Scientist: The target is a RelE/ParE family toxin of a type II toxin-antitoxin system from Parabacteroides, possibly just one domain: MDEIRIKWLPKAVGHIDDHCAFLAEKNEKAAYELYITLVKSADIFYTFPQAGPVEPLLADMPECFRSLVVNGHYKLVYTVKECLIEIHAVWDCRQDTLRLKQVLER

The starting binder is a nanobody: QVQLVESGGGLVQAGGSLRLSCAASGSRISFYYVGWYRQAPGKQRDFLAVILSDGNTNYADSVKGRFTISRDNAKNTAYLQMNSLKVEDTAVYYCAAQSVLEPTKAYWGQGTQVTVSS

With each chain numbered sequentially, where do they meet?

Colleague: The target offers a helical stretch with D43, I44, Y46 and T47, a loop from F48 to P53, and L68 on a strand. The binder's Y33, Y37, F47, V50 and A96 gather around target F48, while its CDR3 lies against the helix. All structures and binding effects here are computed, not measured, and may be mistaken.

Scientist: The first trial is Q98F in CDR3. Binder Q98 rests against target I44 and T47, hydrogen bonding to T47's side chain and the backbone of D43 and T47. Is the variant predicted to improve on the parent sequence, our best design so far?

Colleague: No, it is a large step backward, with no reliable bound arrangement. Phenylalanine is bulkier and cannot replace the amide's hydrogen bonds, which probably anchor CDR3.

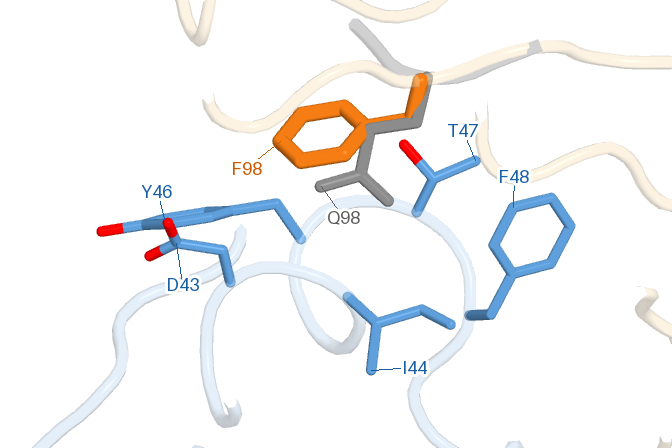
Q98F laid onto the parent's pose near target D43, I44 and T47, with the old side chain gray, the new one orange and target residues blue. Throughout, dashed lines are the polar contacts of just the one model drawn; only those that persist from model to model count as bonds in the text.

Scientist: Next comes G35I/P103R. Binder G35 in CDR1 grazes target F48, and P103 in CDR3 leans on D43 and Y46. Can the pair be regarded as beneficial?

Colleague: No, it is predicted to be highly detrimental, and the complex becomes uncertain. Isoleucine may crowd F48, or losing proline may loosen CDR3; this trial cannot separate them.

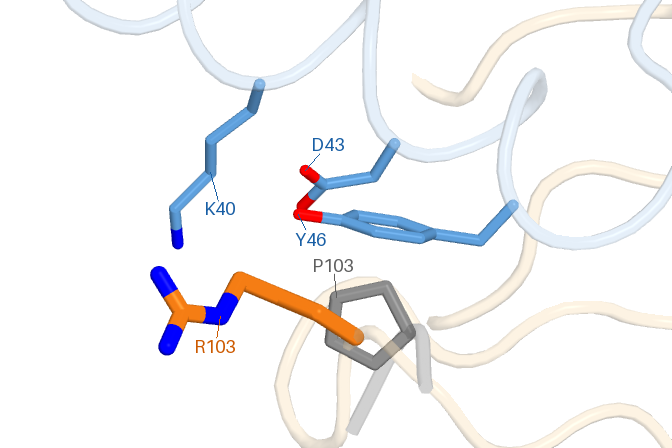
P103R with target K40, D43 and Y46.

Scientist: Q98L/T104Y replaces the hydrogen-bonding glutamine along with binder T104, which touches target Y46. What's the likely effect?

Colleague: Likely a large loss in binding, with no convincing placement. Leucine, like phenylalanine, lacks the amide, though the larger tyrosine could also be responsible.

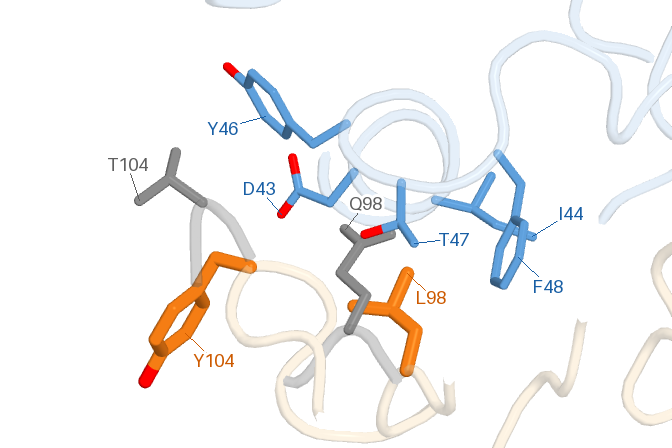
Q98L/T104Y with target D43, I44, Y46, T47 and F48.

Scientist: Binder Y33 in CDR1 lies against target I44 and F48. Is Y33W deleterious to binding?

Colleague: Yes, it is predicted to be. Tryptophan touches D43 and I44 but leaves F48, and binder Q98 loses its hydrogen bond to T47's backbone. The wider ring may disturb the neighboring CDR3.

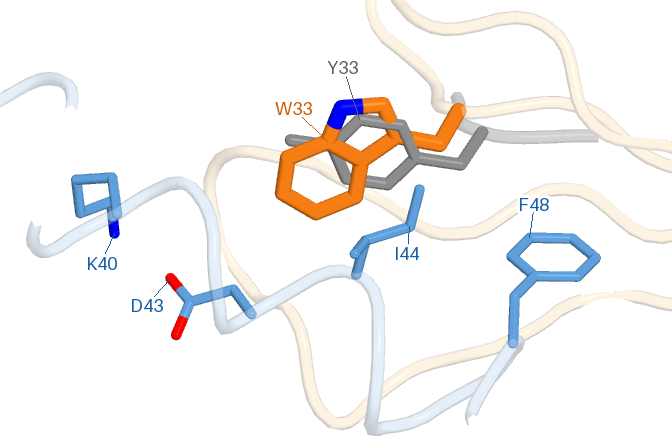
Y33W with target K40, D43, I44 and F48.

Scientist: If Y33L, replacing that same tyrosine, were the only difference from the parent sequence, would binding remain the same?

Colleague: No, it is predicted to fall sharply, with no dependable docking. Leucine's branched shape may fit poorly here, but there are no trustworthy contacts to check that against.

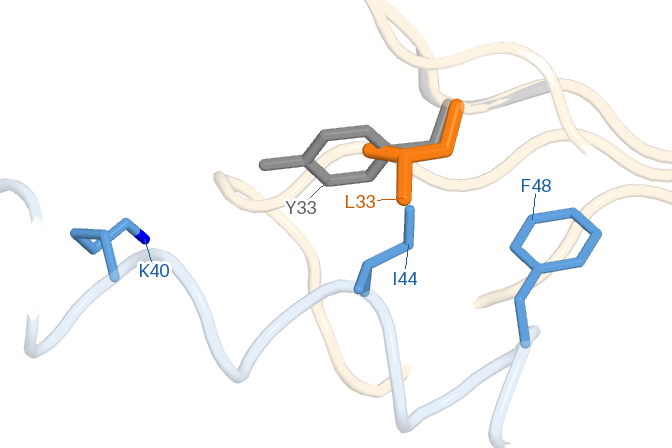
Y33L laid onto the parent's pose near target K40, I44 and F48.

Scientist: Binder A106 in CDR3 sits against target T47. Is A106G predicted to be an improvement?

Colleague: No, a step backward. Glycine only brushes T47. Removing the methyl group presumably sacrifices a snug contact and makes the backbone more flexible.

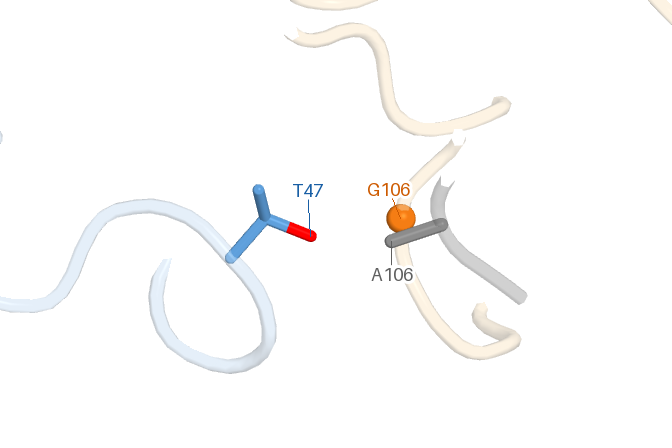
A106G with target T47.

Scientist: In CDR2, binder L52 touches target I44. Can L52F be regarded as beneficial?

Colleague: Yes, the prediction is favorable, and it becomes the parent sequence. Phenylalanine keeps the I44 contact, perhaps covering that hydrophobic side chain better. The surroundings shift too: binder F47 gains target A51, V50 and N58 stop packing against A51, and Y33 leaves target F48.

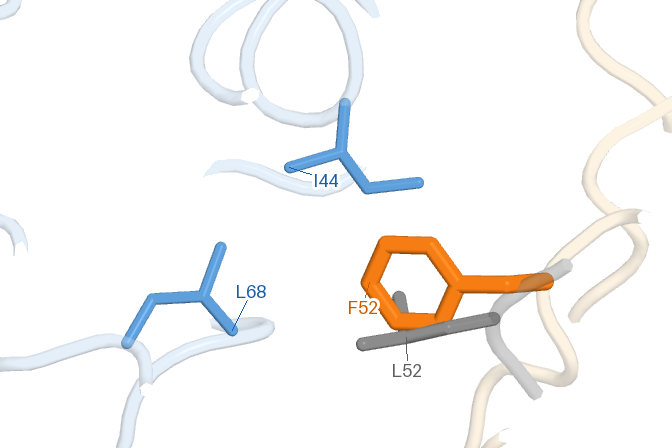
L52F with target I44 and L68.

Scientist: Binder N58 in CDR2 hydrogen bonds to the backbone of target A51. What's the likely effect of N58Q?

Colleague: Likely no real change, so N58 stays. Glutamine gives up the hydrogen bond and rests against A51 and L68, which may compensate.

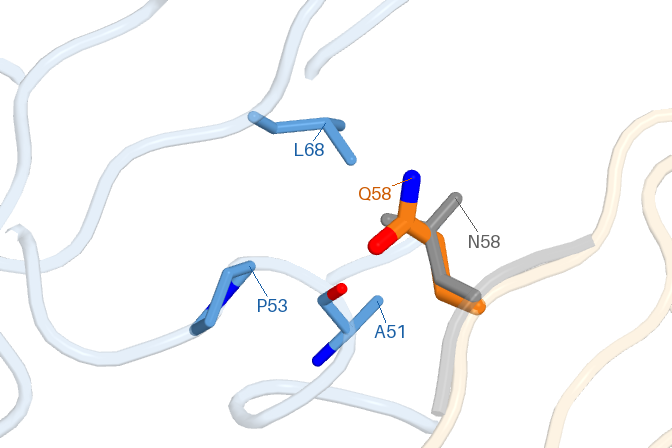
N58Q with target A51, P53 and L68.

Scientist: In the current parent sequence, binder V100 in CDR3 makes a backbone hydrogen bond to target K40. Is V100T deleterious?

Colleague: No, it is predicted to be advantageous and is carried forward. Threonine has no persistent target contact, so the contacts don't explain the gain. A polar group of valine's size may simply suit an exposed loop position.

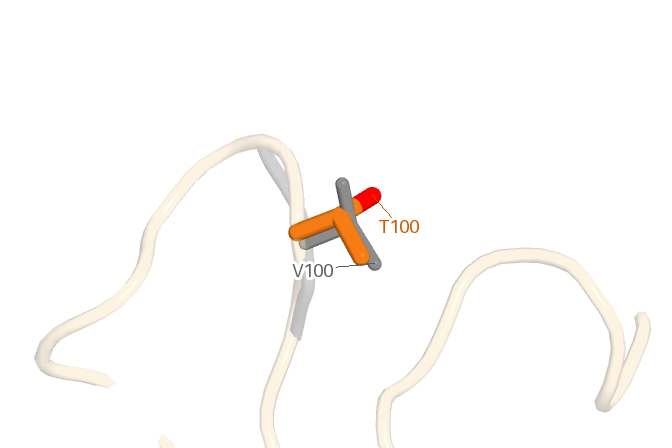
V100T, with no target residue close enough to be drawn.

Scientist: Now N58Q is tried with T100 present, the asparagine still bonding to target A51's backbone. If that were the only difference, would binding remain the same?

Colleague: Yes, it is predicted to stay about level, and the substitution is not kept. Glutamine now touches only L68, again suggesting that the hydrogen bond is replaceable.

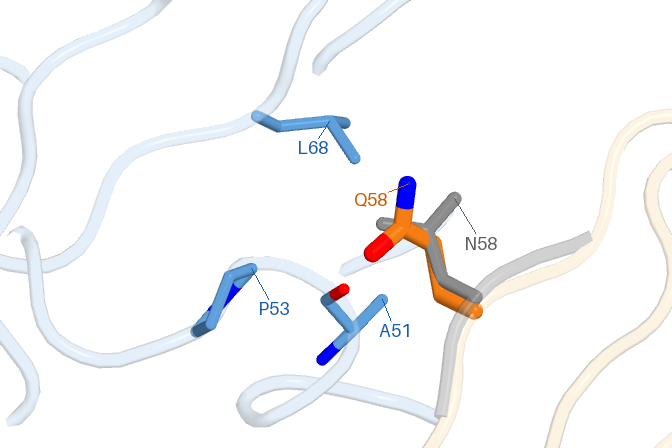
N58Q in the T100 background, with target A51, P53 and L68.

Scientist: Binder V50 in CDR2 sits against target F48. Is V50I predicted to improve on the parent sequence?

Colleague: No, it is a step backward. Isoleucine reaches I44, F48 and A51. Binder Y33 regains F48, F52 gains A51, and N58 bonds to Q50's backbone, while binder F47 loses A51. More contacts need not mean a better fit: the extra carbon may force its neighbors into a less favorable arrangement.

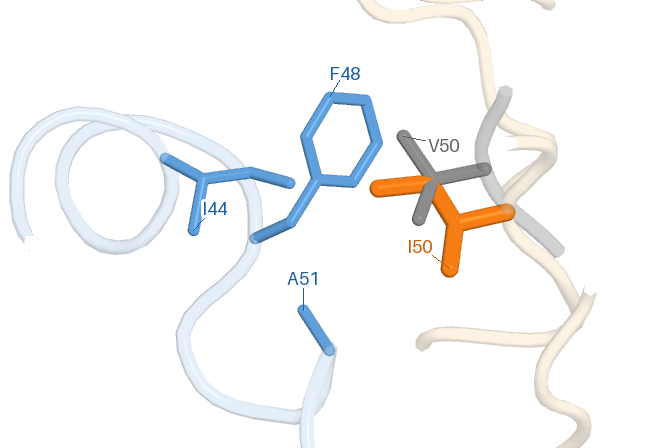
V50I with target I44, F48 and A51.

Scientist: N58D turns the amide that bonds to target A51's backbone into a carboxylate. Can that be regarded as beneficial?

Colleague: No, it is predicted to be strongly detrimental. Aspartate touches A51 without the hydrogen bond, while binder Y33 picks up F48 and V50 picks up I44. Glutamine also lost that bond, so the cost may come from holding a charge close against the target's loop.

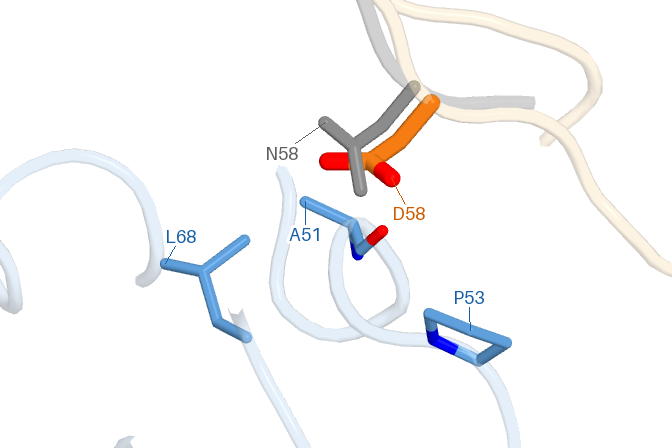
N58D with target A51, P53 and L68.

Scientist: In the present parent sequence, binder F52 contacts target I44 and L68. What's the likely effect of F52Y?

Colleague: Likely no real change, and F52 stays. Tyrosine keeps I44 but not L68, suggesting that the ring against I44 matters most and the hydroxyl adds little.

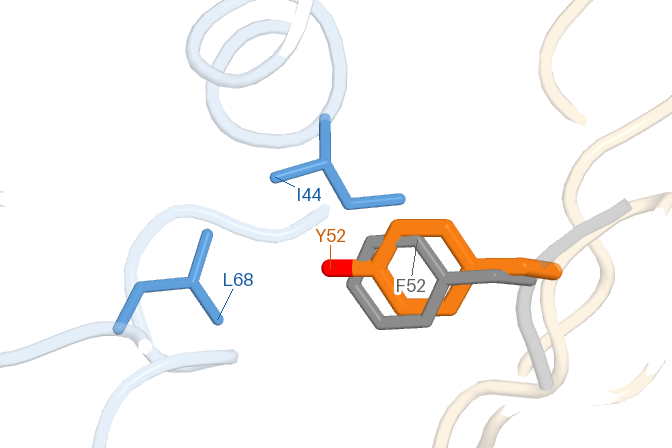
F52Y with target I44 and L68.

Scientist: V50A shortens the binder's valine beside target F48. Is it deleterious?

Colleague: Yes, severely so in the prediction. Alanine still touches F48, but binder A106 loses target T47. A gap beside F48 may unsettle the wider interface. With isoleucine also unfavorable, this position seems sensitive to size in both directions.

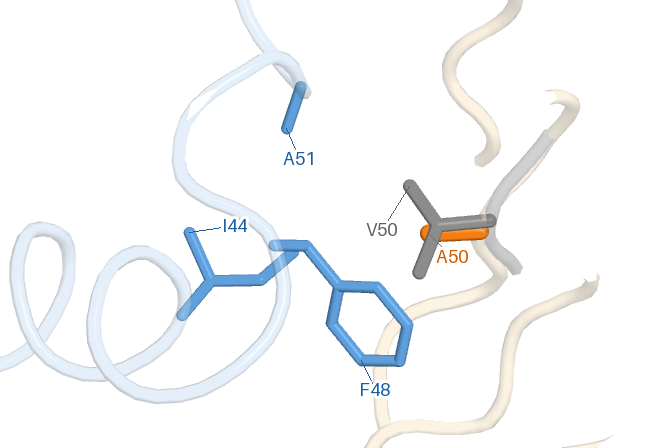
V50A with target I44, F48 and A51.

Scientist: Q98R/P103M replaces the binder's glutamine bonded to target D43 and T47, and its proline against D43 and Y46. With only those differences, would binding remain the same?

Colleague: No, it is expected to drop steeply, and no credible complex emerges. Arginine can donate hydrogen bonds but may be too long for this spot. Losing proline's rigidity could equally contribute.

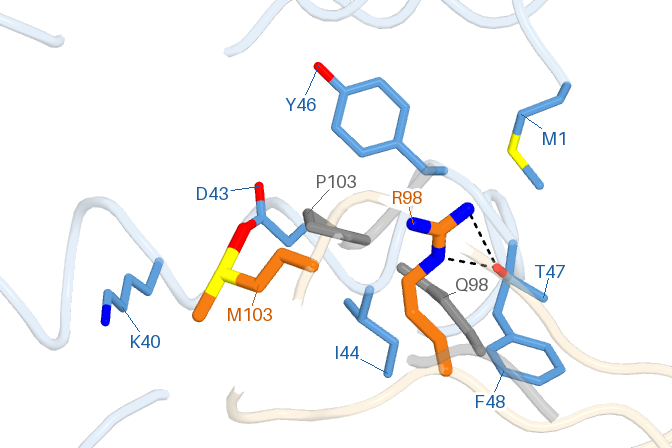
Q98R/P103M with target K40, D43, I44, Y46, T47 and F48.

Scientist: G35W puts a side chain where the binder's glycine only skims target F48. Is that predicted to be an improvement?

Colleague: No, a large step backward, with the binder's position unresolved. Tryptophan probably fills space that target F48 needs.

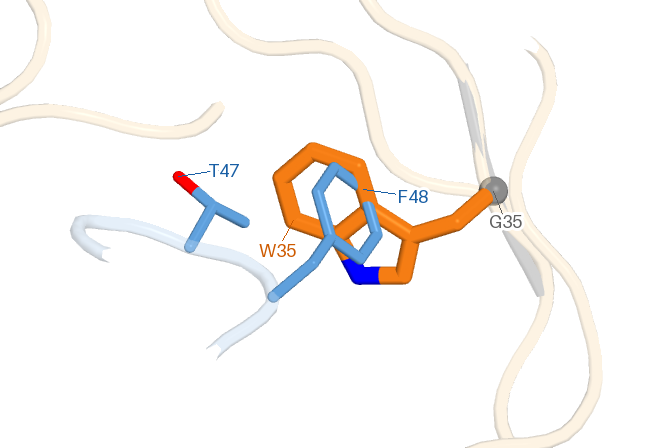
G35W laid onto the parent's pose near target T47 and F48.

Scientist: Can G35F, a smaller ring in place of that glycine by target F48, be regarded as beneficial?

Colleague: No, it too is predicted to be highly detrimental, without a settled binding mode. Every bulky replacement tried here fits the idea that glycine's value is the room it leaves.

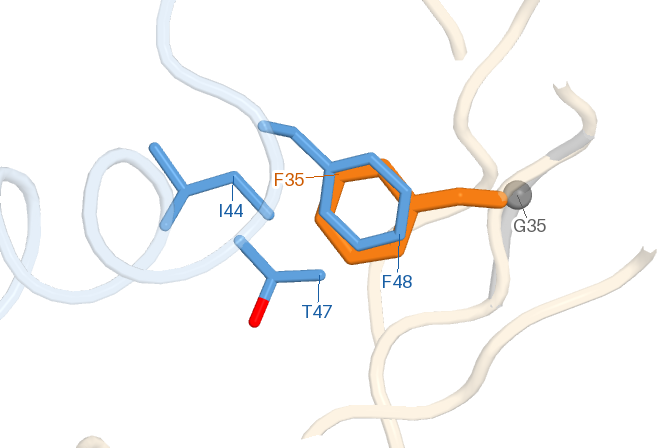
G35F laid onto the parent's pose near target I44, T47 and F48.

Scientist: R28S/Y33N changes CDR1. Binder R28 has no lasting target contact, and Y33 now touches just I44. What's the likely effect?

Colleague: Likely a gain in binding, and both substitutions enter the parent sequence. S28 also stays off the target and N33 keeps I44, while binder F52 loses L68 and P103 loses Y46. Those contacts don't explain the gain, and neither substitution can be credited alone. Still, position 33 apparently needs no ring in this background.

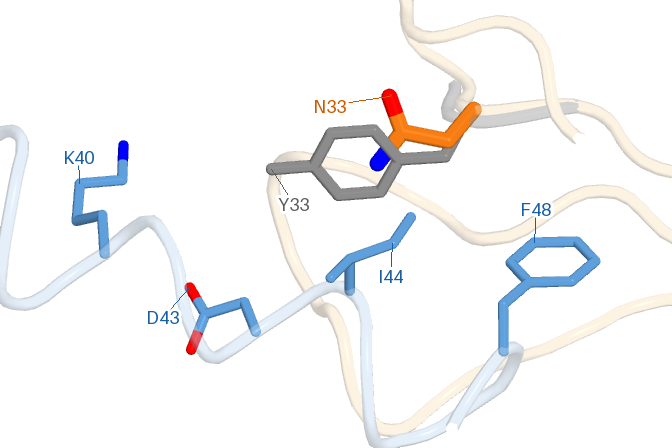
Y33N, from the R28S/Y33N variant, with target K40, D43, I44 and F48.

Scientist: Binder N58 still bonds to target A51's backbone. Is N58E deleterious?

Colleague: No, it is predicted to be neutral, so N58 remains. Glutamate trades the bond for contact with A51 and L68. Negative charge alone therefore seems insufficient to explain aspartate's result. The longer chain may let the carboxylate reach solvent, although the parent sequence also differs.

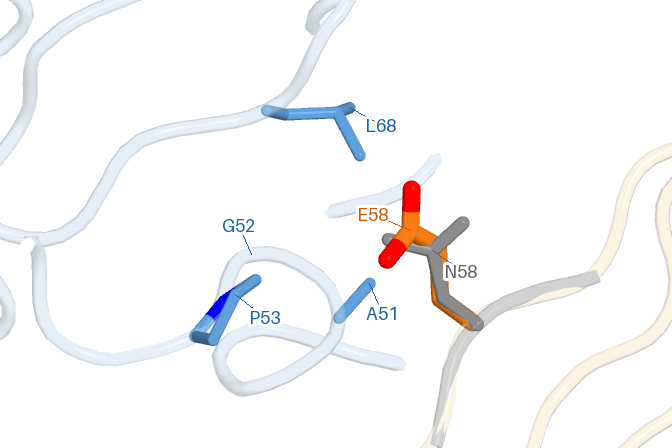
N58E with target A51, G52, P53 and L68.

Scientist: Which design comes out best overall?

Colleague: The one carrying R28S/Y33N/L52F/V100T. It is predicted to bind far better than the starting nanobody, with a confidently modelled interface: QVQLVESGGGLVQAGGSLRLSCAASGSSISFYNVGWYRQAPGKQRDFLAVIFSDGNTNYADSVKGRFTISRDNAKNTAYLQMNSLKVEDTAVYYCAAQSTLEPTKAYWGQGTQVTVSS

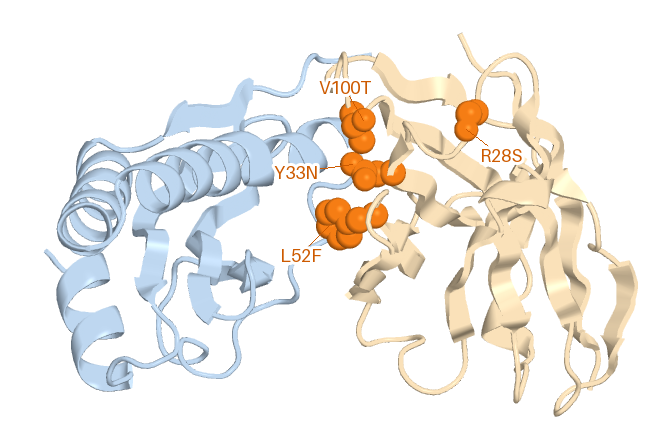
The final complex, with the target pale blue, the binder pale orange and side chains that differ from the start as orange spheres.

Scientist: What does this target want from a binder?

Colleague: The predictions favor a close-fitting pocket for target F48, lined by binder Y37, F47, V50 and A96, with glycine at 35 leaving room. Valine is the best size tried at 50. Y37, which also bonds to T47's backbone, was never varied, nor were F47 and A96.

Along the target's helix, they favor glutamine at 98 for hydrogen bonds to D43 and T47, alanine at 106 against T47, and phenylalanine or tyrosine at 52 against I44. Binder P103 and T104 touch D43 and Y46 respectively, but were only changed alongside Q98 or G35, so their own importance is uncertain. Threonine is preferred to valine at 100, and S28 with N33 is favored as a pair. Position 58 accepts asparagine, glutamine or glutamate.

The predictions argue against bulk at 35, replacing Q98, shrinking or enlarging V50, glycine at 106, aspartate at 58, and tryptophan or leucine at 33.